# Reading an antibody interface with an HMA domain

The target is an HMA domain-containing protein from Chloroflexota: MNRMNSASTSVTLISPDISCEHCQRAIESTLGALQGVERVSVDIAGKSIQLSYDPARISLEQIEKQLDEIGYSIVH

The starting antibody Fv, with heavy (HC) and light (LC) chains each numbered sequentially: VH: QVQLVESGGGLVKPGGSLRLSCAASGFTFSDYWMSWVRQAPGKGLEWVGRIKNKEFGYTTDYAAPVKGRFTFSRDDSKNTLYLQMSSLKTEDTALYYCTTRIPELDIPGEAFLYWGQGTLVTVSS VL: DIQMTQSPSSLSASVGDRVTITCRASQSIFGFLNWYQQKPGKAPKFLIYAADSLAGGVPSRFRGSGSGTDFTLTISSLQPEDFATYYCQQSFLKLTTFGQGTKVEIK

Folding the sequences together gives this model.
């Protein structure tokens, strides 16, 4: 039986449009449904998204595109 | 106390151009994203697009039927939203509302609390 | 894009009736649905947000419910001032869309 140690990539993304529990639910529900996204946690006060994902299954670019589609564009 | 007043509507031939304005008062205009929503006579509401504020780079989003033909702009020093329409079609005939979202409910796409009275655009030969 | 389909397109009702209007999304919008009321010759009035939360000043006879793709607006006891057209709007995607409207007429 082969065991794979997959390394998650963790990042904090800043989205100024985050302001309320509804924003949090939209982001967490949308990103949490993506294959390869392992953890999503929104900090409303910080306007930030703590994210871990498997880079072999999904790219940060794909996650950011999904965020843009639901109206939570990331600032760099 | 919040007031949105649209102007600039009128009769225009197909292929023509028209510029609408929306004068805002009673709130800090520069803090708000602004949207246009239209309603053809006897028909339903149709979102036209939005323009974000300075914090978000004044970026715009347009509904598919108007993309490439309509351009939004704003002048925060004049509390005024603009809609430049070009290549107008008969299906663009509508009452055009300017509207703004509710900041405390910051939802994508989102809720429209304050509306103007609308300005009528008629596109006819 | 997400299409929003309202049912019925119109209905006739009497004062005091319970009125139910449905709104269906072409894909899940979770709970990101708003309702508006529009009377003839007037701008729309914001009624309900986030599927079930009443906007300020909206009477408690209005109730929103649903999640995913199926949503309902209920008026528990219709009043004369409630004869209007009602629109749902998905606020999930940045390209927001309205339903086609449901006209509530006096019988």
């Amino acid at each position: 039986m082969n065991r794979m140690n997959s390394a998650s990539t963790s990042v904090t993304l800043i989205s100024p449009d985050i302001s309320c529990e509804h924003c949090q639910r939209a982001i967490e529900s949308t990103l949490g449904a993506l294959q390869g996204v392992e953890r999503v946690s929104v900090d409303i006060a910080g306007k930030s998204i703590q994210l871990s994902y498997d880079p072999a299954r999904i790219s940060l670019e794909q996650i950011e595109k999904q965020l843009d589609e639901i109206g939570y564009s990331i600032v760099h | 106390q919040v007031q949105l007043v649209e102007s600039g509507g009128g009769l225009v031939k197909p292929g023509g151009s028209l510029r609408l304005s929306c004068a805002a008062s009673g709130f800090t205009f520069s803090d708000y994203w602004m949207s246009w929503v239209r309603q053809a006579p006897g028909k339903g509401l149709e979102w036209v697009g939005r323009i974000k504020n300075k914090e978000f780079g004044y970026t715009t989003d347009y509904a598919a039927p108007v993309k490439g033909r309509f351009t939004f702009s704003r002048d925060d020093s004049k509390n005024t939203l603009y809609l430049q329409m070009s290549s107008l079609k008969t299906e663009d005939t509508a009452l055009y509302y300017c509207t703004t979202r509710i900041p405390e409910l910051d939802i994508p796409g989102e809720a429209f609390l304050y509306w103007g009275q609308g300005t009528l655009v008629t596109v006819s030969s | 894009d997400i299409q929003m389909t309202q049912s019925p397109s119109s209905l006739s009702a009497s004062v005091g009736d319970r009125v139910t209007i449905t709104c269906r999304a072409s894909q899940s919008i979770f709970g990101f649905l708003n309702w508006y009321q529009q009377k003839p010759g007037k701008a729309p009035k914001f009624l309900i947000y986030a599927a079930d939360s009443l906007a300020g000043g909206v009477p408690s006879r209005f109730r929103g419910s649903g999640s995913g793709t199926d949503f309902t607006l209920t008026i528990s006891s219709l009043q004369p001032e409630d004869f209007a057209t009602y629109y749902c709007q998905q606020s999930f995607l940045k390209l927001t869309t309205f339903g086609q409207g449901t006209k509530v007429e006096i019988k």

All structures and outcomes here are computed predictions rather than measurements, and real binding may differ.

## The HC third loop and the LC loops

Does binding survive HC P103→T, D106→R and I107→L, together with LC G31→A? Yes, and it is predicted to improve. HC D106 only grazes target C20, whereas R106 forms a salt bridge with target E21. HC 107 trades a faint contact with target H22 for a backbone hydrogen bond to target S19, and the new methyl group of LC A31 rests against that histidine. HC 103 has no steady contact either way.

Replacing an acid with a base near a glutamate makes chemical sense, but no single swap can take the credit. This mutant becomes the template, the best design so far, on which the next is built.

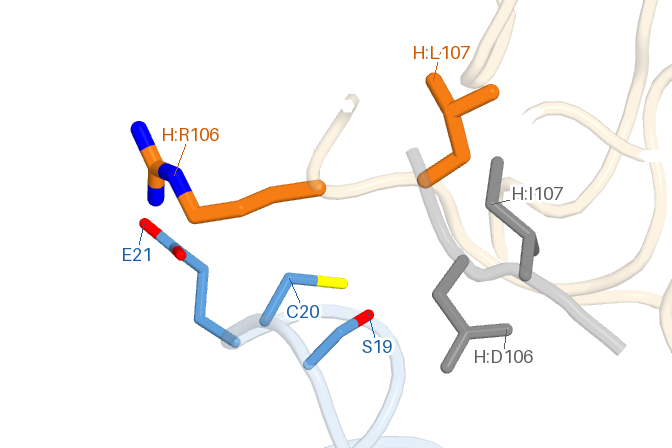
HC D106→R and I107→L near target S19, C20 and E21, with old side chains in gray, new ones in orange and target residues in blue. The close-ups each come from a single predicted structure, whose polar contacts are dashed; the discussion ignores those that don't recur across predictions.

What is the net effect of HC L107→I with LC L93→M? A large gain in predicted binding, and both swaps enter the template. The contacts do not explain it. HC 107 gives up its hydrogen bond and merely brushes target S19, while LC M93 touches target E69 and I70 as lightly as leucine does.

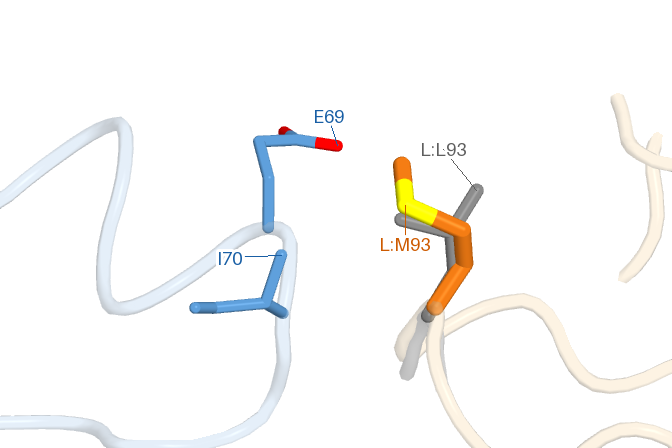
LC L93→M beside target E69 and I70.

Is binding lost with LC M93→S? Yes, predicted binding declines sharply, so methionine stays. Serine keeps a faint contact with target E69 but no longer reaches I70. A short polar side chain is probably a poor cover for that hydrophobic spot at the end of a target helix.

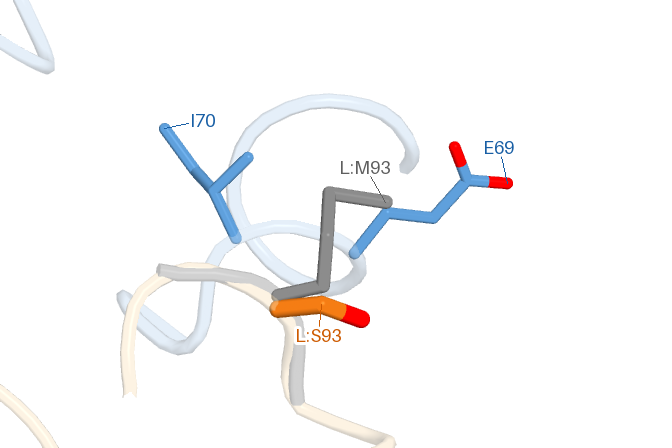
LC M93→S beside target E69 and I70.

Does binding survive the return to leucine, LC M93→L? Yes, it is predicted to be about the same, and the template keeps M93. Leucine settles against target I70, where methionine skims both E69 and I70, so either hydrophobic residue seems to serve. This also suggests that the earlier large gain owes more to restoring HC I107 than to introducing LC M93.

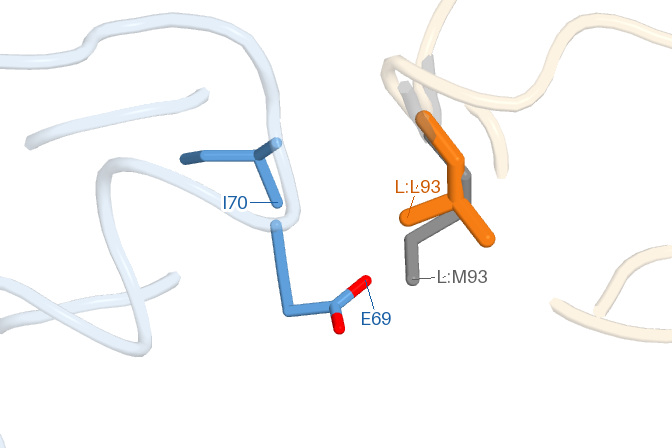
LC M93→L beside target E69 and I70.

## Along the target helices

What is the net effect of LC A31→K? A large predicted loss, and the template is unchanged. Alanine sits just within reach of target H22; with lysine, the antibody has no reliable placement on the target. A long, charged side chain may not fit beside the histidine, though there are no trustworthy new contacts to confirm this.

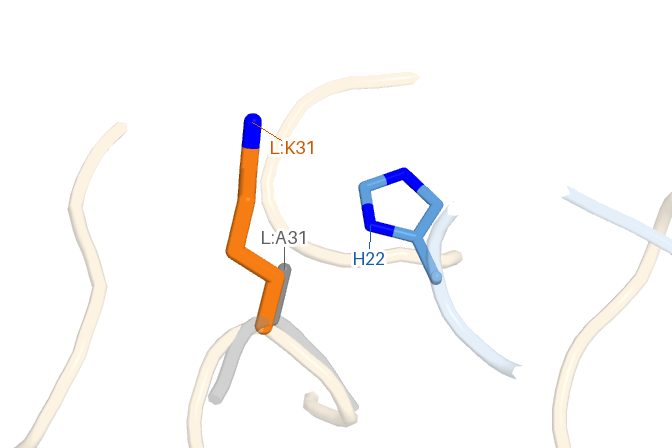
LC A31→K laid onto the template's pose near target H22.

Is binding lost with HC K52→H plus LC F30→Y, F92→S and K94→Y? Yes, predicted binding falls steeply, no convincing complex emerges, and the swaps are dropped. In the template, HC K52 forms a salt bridge with target D68 and a hydrogen bond with S73. LC F30 lies on target A26 and S29, LC F92 spans target A26 and I70, and LC K94 pairs with the target acids D68 and E69. Removing two positive charges and a hydrophobic ring could each hurt, but their shares cannot be separated.

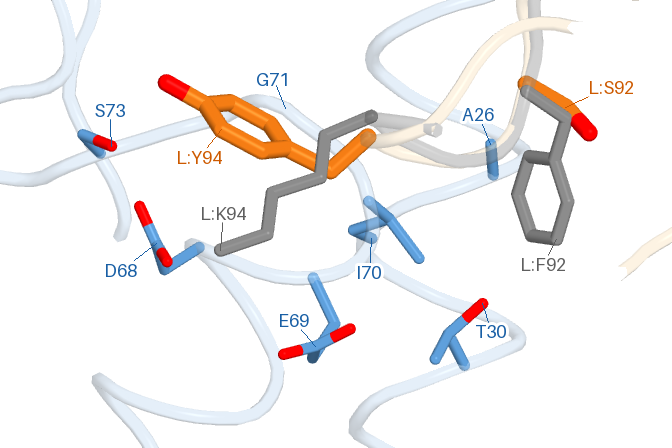
LC K94→Y and F92→S laid onto the template's pose, near target residues including A26, D68, E69 and I70.

Does binding survive LC F92→L intact? No, it is predicted to weaken greatly, and F92 stays. Leucine still meets target I70 but loses A26. Those residues belong to different helices, so the phenyl ring probably supplies the breadth to bridge them. Being hydrophobic is apparently not enough.

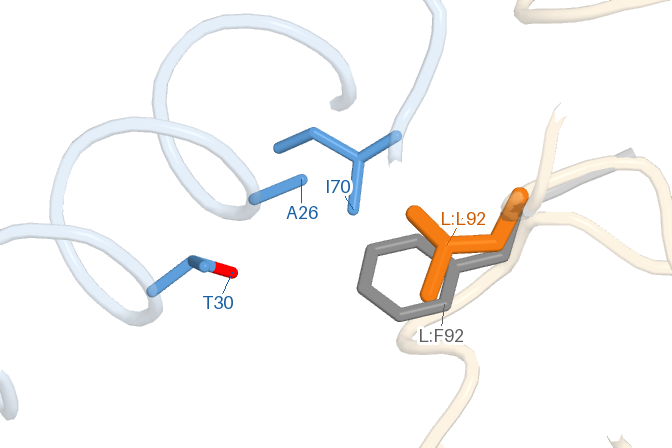
LC F92→L beside target A26, T30 and I70.

## Around target D17, H22 and the D68–E69 pair

What is the net effect of HC T103→R? A gain in predicted binding, and R103 joins the template. Neither residue holds a steady target contact at this stage, so direct contacts offer no explanation. Extra positive charge in the neighbourhood of target D17 is one possible reason.

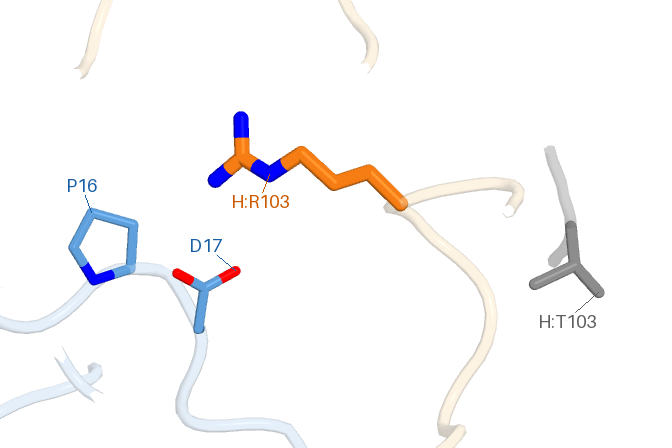
HC T103→R near target P16 and D17, with the old binder laid onto the new pose.

Is binding lost with HC R101→H and P108→V, plus LC F32→P and F92→Y? Yes, it is expected to decline severely, and with no dependable pose the mutant is set aside. The template has HC R101 in a salt bridge with target D17 and HC P108 against target C20 and H22. LC F32 covers target H22, A26 and Y72, while LC F92 links target A26 and I70. The swaps may disturb both packing and loop shape, since one proline leaves and another arrives, but none can be blamed alone.

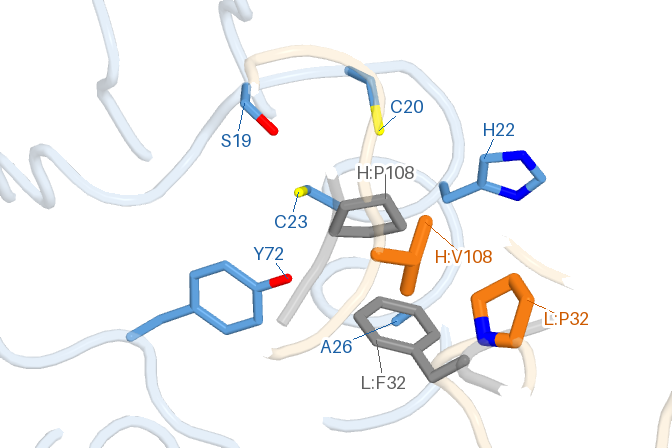
HC P108→V and LC F32→P laid onto the template's pose near target C20, H22, A26 and Y72.

Does binding survive LC K94→F? No, predicted binding is far weaker, with no credible placement, so lysine remains. K94 lies against target D68 and E69, forms salt bridges with both, and shares a backbone-to-backbone hydrogen bond with E69. Phenylalanine could in principle keep the backbone bond, but it cannot balance two carboxylates. This lone swap suggests that the lysine side chain is an anchor.

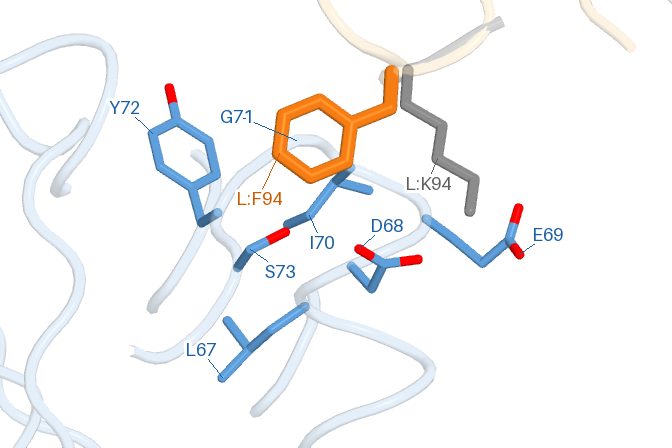
LC K94→F laid onto the template's pose beside target L67 through S73.

What is the net effect of HC K52→M with LC A31→F, F32→I and K94→Q? A heavy predicted loss, without a reliable pose, and nothing is carried forward. Methionine cannot replace the lysine amine at HC 52, a position that hydrogen bonds to target S73. LC 31 gains bulk next to target H22, LC 32 loses the ring covering target H22, A26 and Y72, and LC 94 loses its charge opposite target D68 and E69. Any of these could contribute.

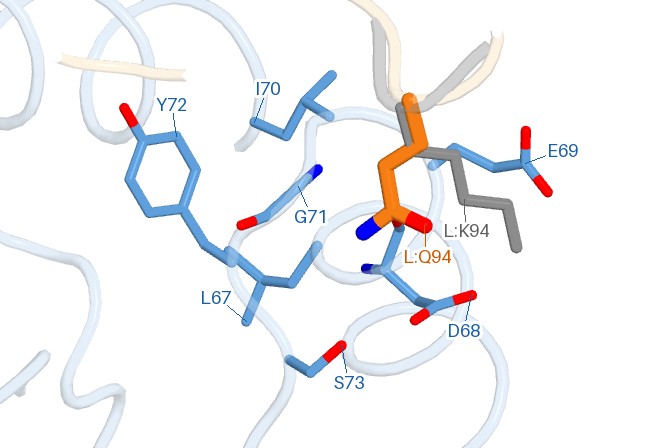
LC K94→Q laid onto the template's pose near target D68, E69 and their neighbours.

Is binding lost with HC R101→Q? Yes, modelled binding drops sharply, and the template keeps arginine. The salt bridge to target D17 disappears, glutamine finds no steady partner, and the antibody shifts. HC K52 now pairs with target D17, while LC F30 slides from target A26 to T30 and A33. HC W33 loses target D17, and HC P108 loses target C20. R101 thus seems to help position the whole interface, and a substitute salt bridge does not compensate.

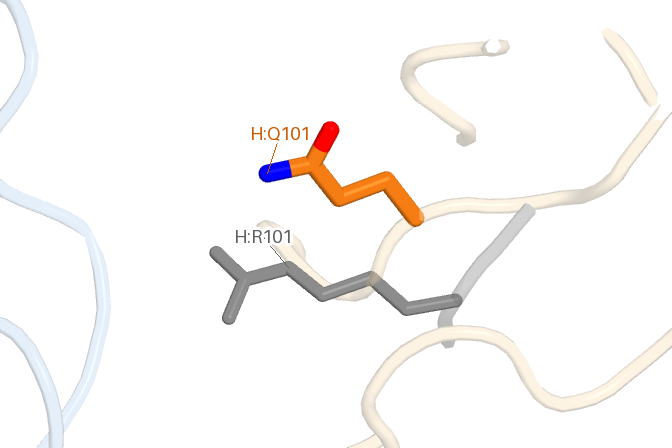
HC R101→Q with the old binder laid onto the new pose and no target residue close enough to draw.

Does binding survive HC R103→P and L113→A, combined with LC M93→G and K94→R? No, it is predicted to weaken greatly, leaving no trustworthy complex, and the template stands. Neither HC position has a steady target contact beforehand, whereas LC M93 rests on target E69 and LC K94 engages target D68 and E69. Arginine preserves that charge but changes its geometry, and glycine and proline may reshape their loops. We cannot tell whether R94 alone would be tolerated.

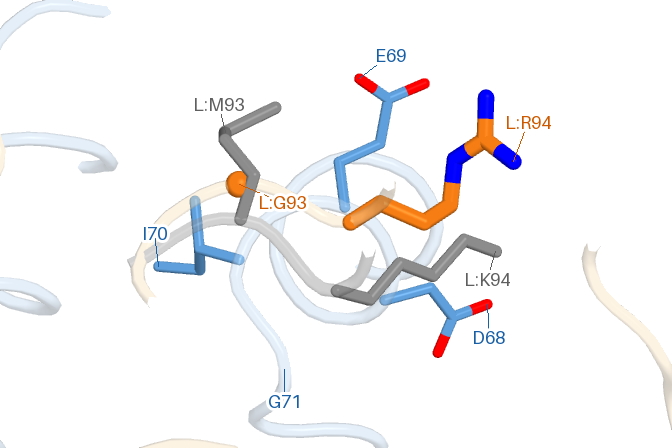
LC K94→R and M93→G beside target D68, E69, I70 and G71.

What is the net effect of LC F92→M? A large loss in predicted binding, so phenylalanine stays. Methionine holds target A26 but loses I70, the mirror image of leucine, and the salt bridge from HC R101 to target D17 also goes. Each substitute meets only one of the two helices, which supports the idea that the ring's size and shape matter.

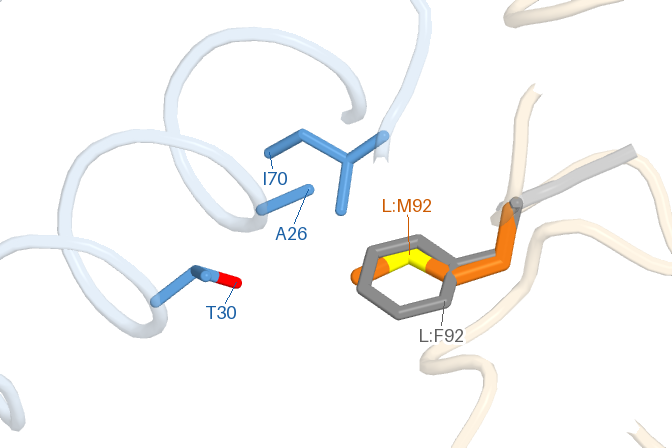
LC F92→M beside target A26, T30 and I70.

## The HC loops over target P16 to C20

Is binding lost with HC E55→M and P108→F? Yes, the predicted decline is large, no pose is convincing, and neither swap is kept. In the template, HC E55 skims target P16 and V75, and HC P108 nestles against target C20 and H22. Phenylalanine may crowd that site or loosen a turn that proline holds, though the change at HC 55 could also matter.

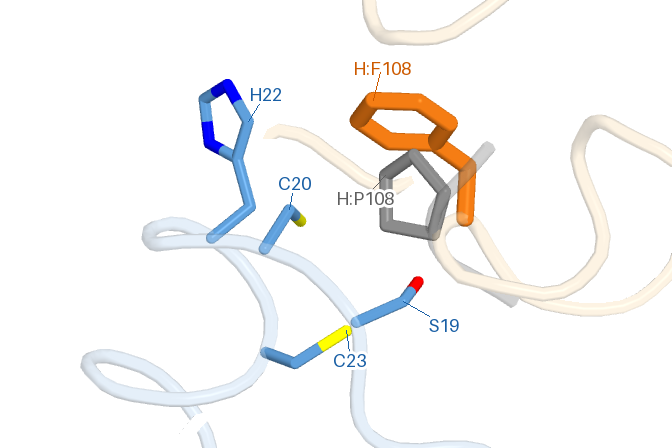
HC P108→F beside target S19, C20, H22 and C23.

Does binding survive HC W33→Y intact? Yes, and predicted binding improves, making this mutant the template. Tryptophan lies against target D17; tyrosine keeps that contact and adds a hydrogen bond to the same residue. The likely advantage is a ring that also presents a well-placed hydroxyl to a polar partner.

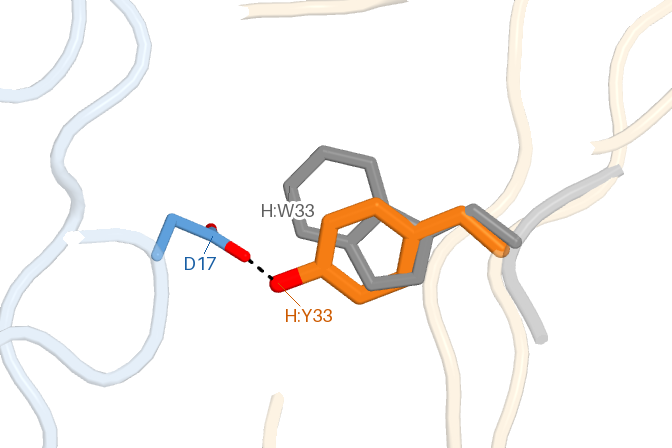
HC W33→Y beside target D17.

What is the net effect of HC F56→I? Essentially none on predicted binding, and the template retains F56. Isoleucine keeps target P16 and S73 but gives up V75, and LC F32 loses its contact with target Y72. This patch seems content with a smaller hydrophobic side chain, so a lost contact need not carry a cost.

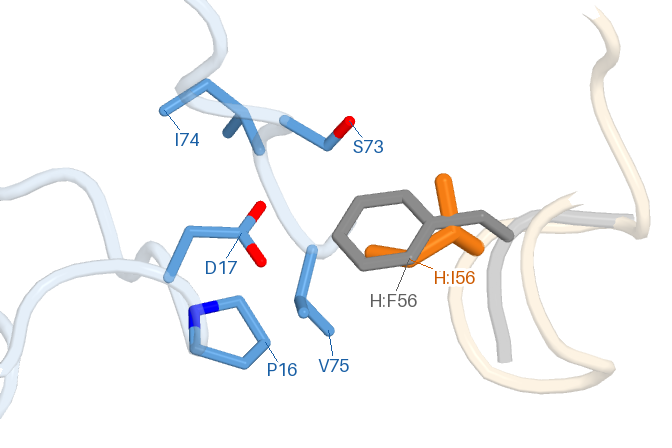
HC F56→I near target P16, D17, S73, I74 and V75.

Is binding lost with HC G57→S, I102→L, R103→H and R106→G? No, it is predicted to be preserved, though without a gain the template stays as it is. HC 57 and 102 have no steady target contact before or after. HC R103 by now forms a salt bridge with target D17, which histidine does not keep. HC R106 lies against target C20, whereas glycine only brushes S19 and C20. Either these arginine contacts are dispensable here or the other swaps offset their loss.

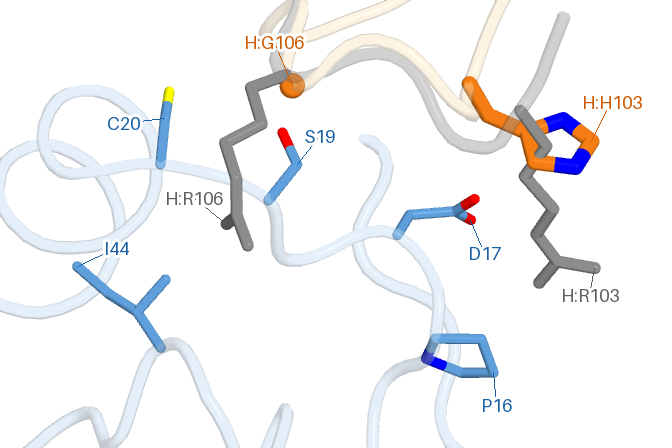
HC R106→G and R103→H near target P16, D17, S19, C20 and I44.

## The whole interface

The best design overall is the template left by HC W33→Y, predicted to bind far better than the start and with a confidently modelled interface. Its net changes are HC W33→Y, P103→R and D106→R, with LC G31→A and L93→M.

Its sequence is: VH: QVQLVESGGGLVKPGGSLRLSCAASGFTFSDYYMSWVRQAPGKGLEWVGRIKNKEFGYTTDYAAPVKGRFTFSRDDSKNTLYLQMSSLKTEDTALYYCTTRIRELRIPGEAFLYWGQGTLVTVSS VL: DIQMTQSPSSLSASVGDRVTITCRASQSIFAFLNWYQQKPGKAPKFLIYAADSLAGGVPSRFRGSGSGTDFTLTISSLQPEDFATYYCQQSFMKLTTFGQGTKVEIK

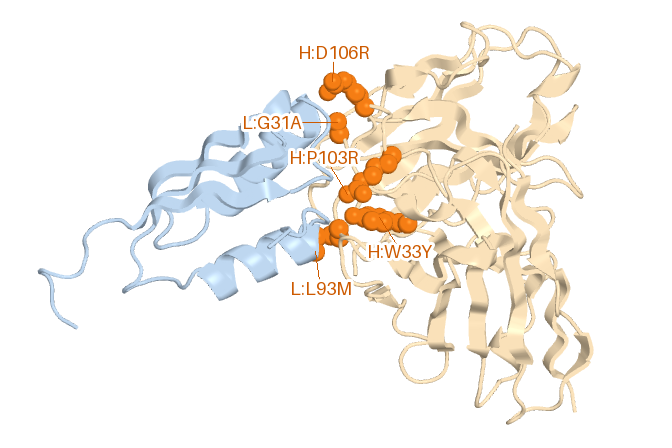
The final complex, with the target in pale blue, the binder in pale orange and side chains that differ from the start as orange spheres.

So what does this target want from a binder? The predictions favor positive charge at two acidic sites. Target D68 and E69 call for lysine at LC 94. Around target D17, they favor tyrosine at HC 33 and arginine at HC 101 and, less strictly, HC 103. R103 holds the salt bridge in the final model, but replacing R101 in an earlier template is costly.

Along the target helices, the predictions favor phenylalanine at LC 92, although it retains only its contact with target I70 in the final model. LC 93 suits methionine or leucine. LC F30 and F32 add aromatic cover near target A26, HC P108 fits against target C20 and H22, and HC K52 hydrogen bonds to target S73, though these positions are only tested in combinations. Isoleucine appears preferable to leucine at HC 107, beside target S19, while HC 56 accepts phenylalanine or isoleucine.

The predictions argue against removing the charge at LC 94 or HC 101, trading the LC 92 ring for a flexible chain, shortening LC 93 to serine, or placing lysine at LC 31 beside target H22.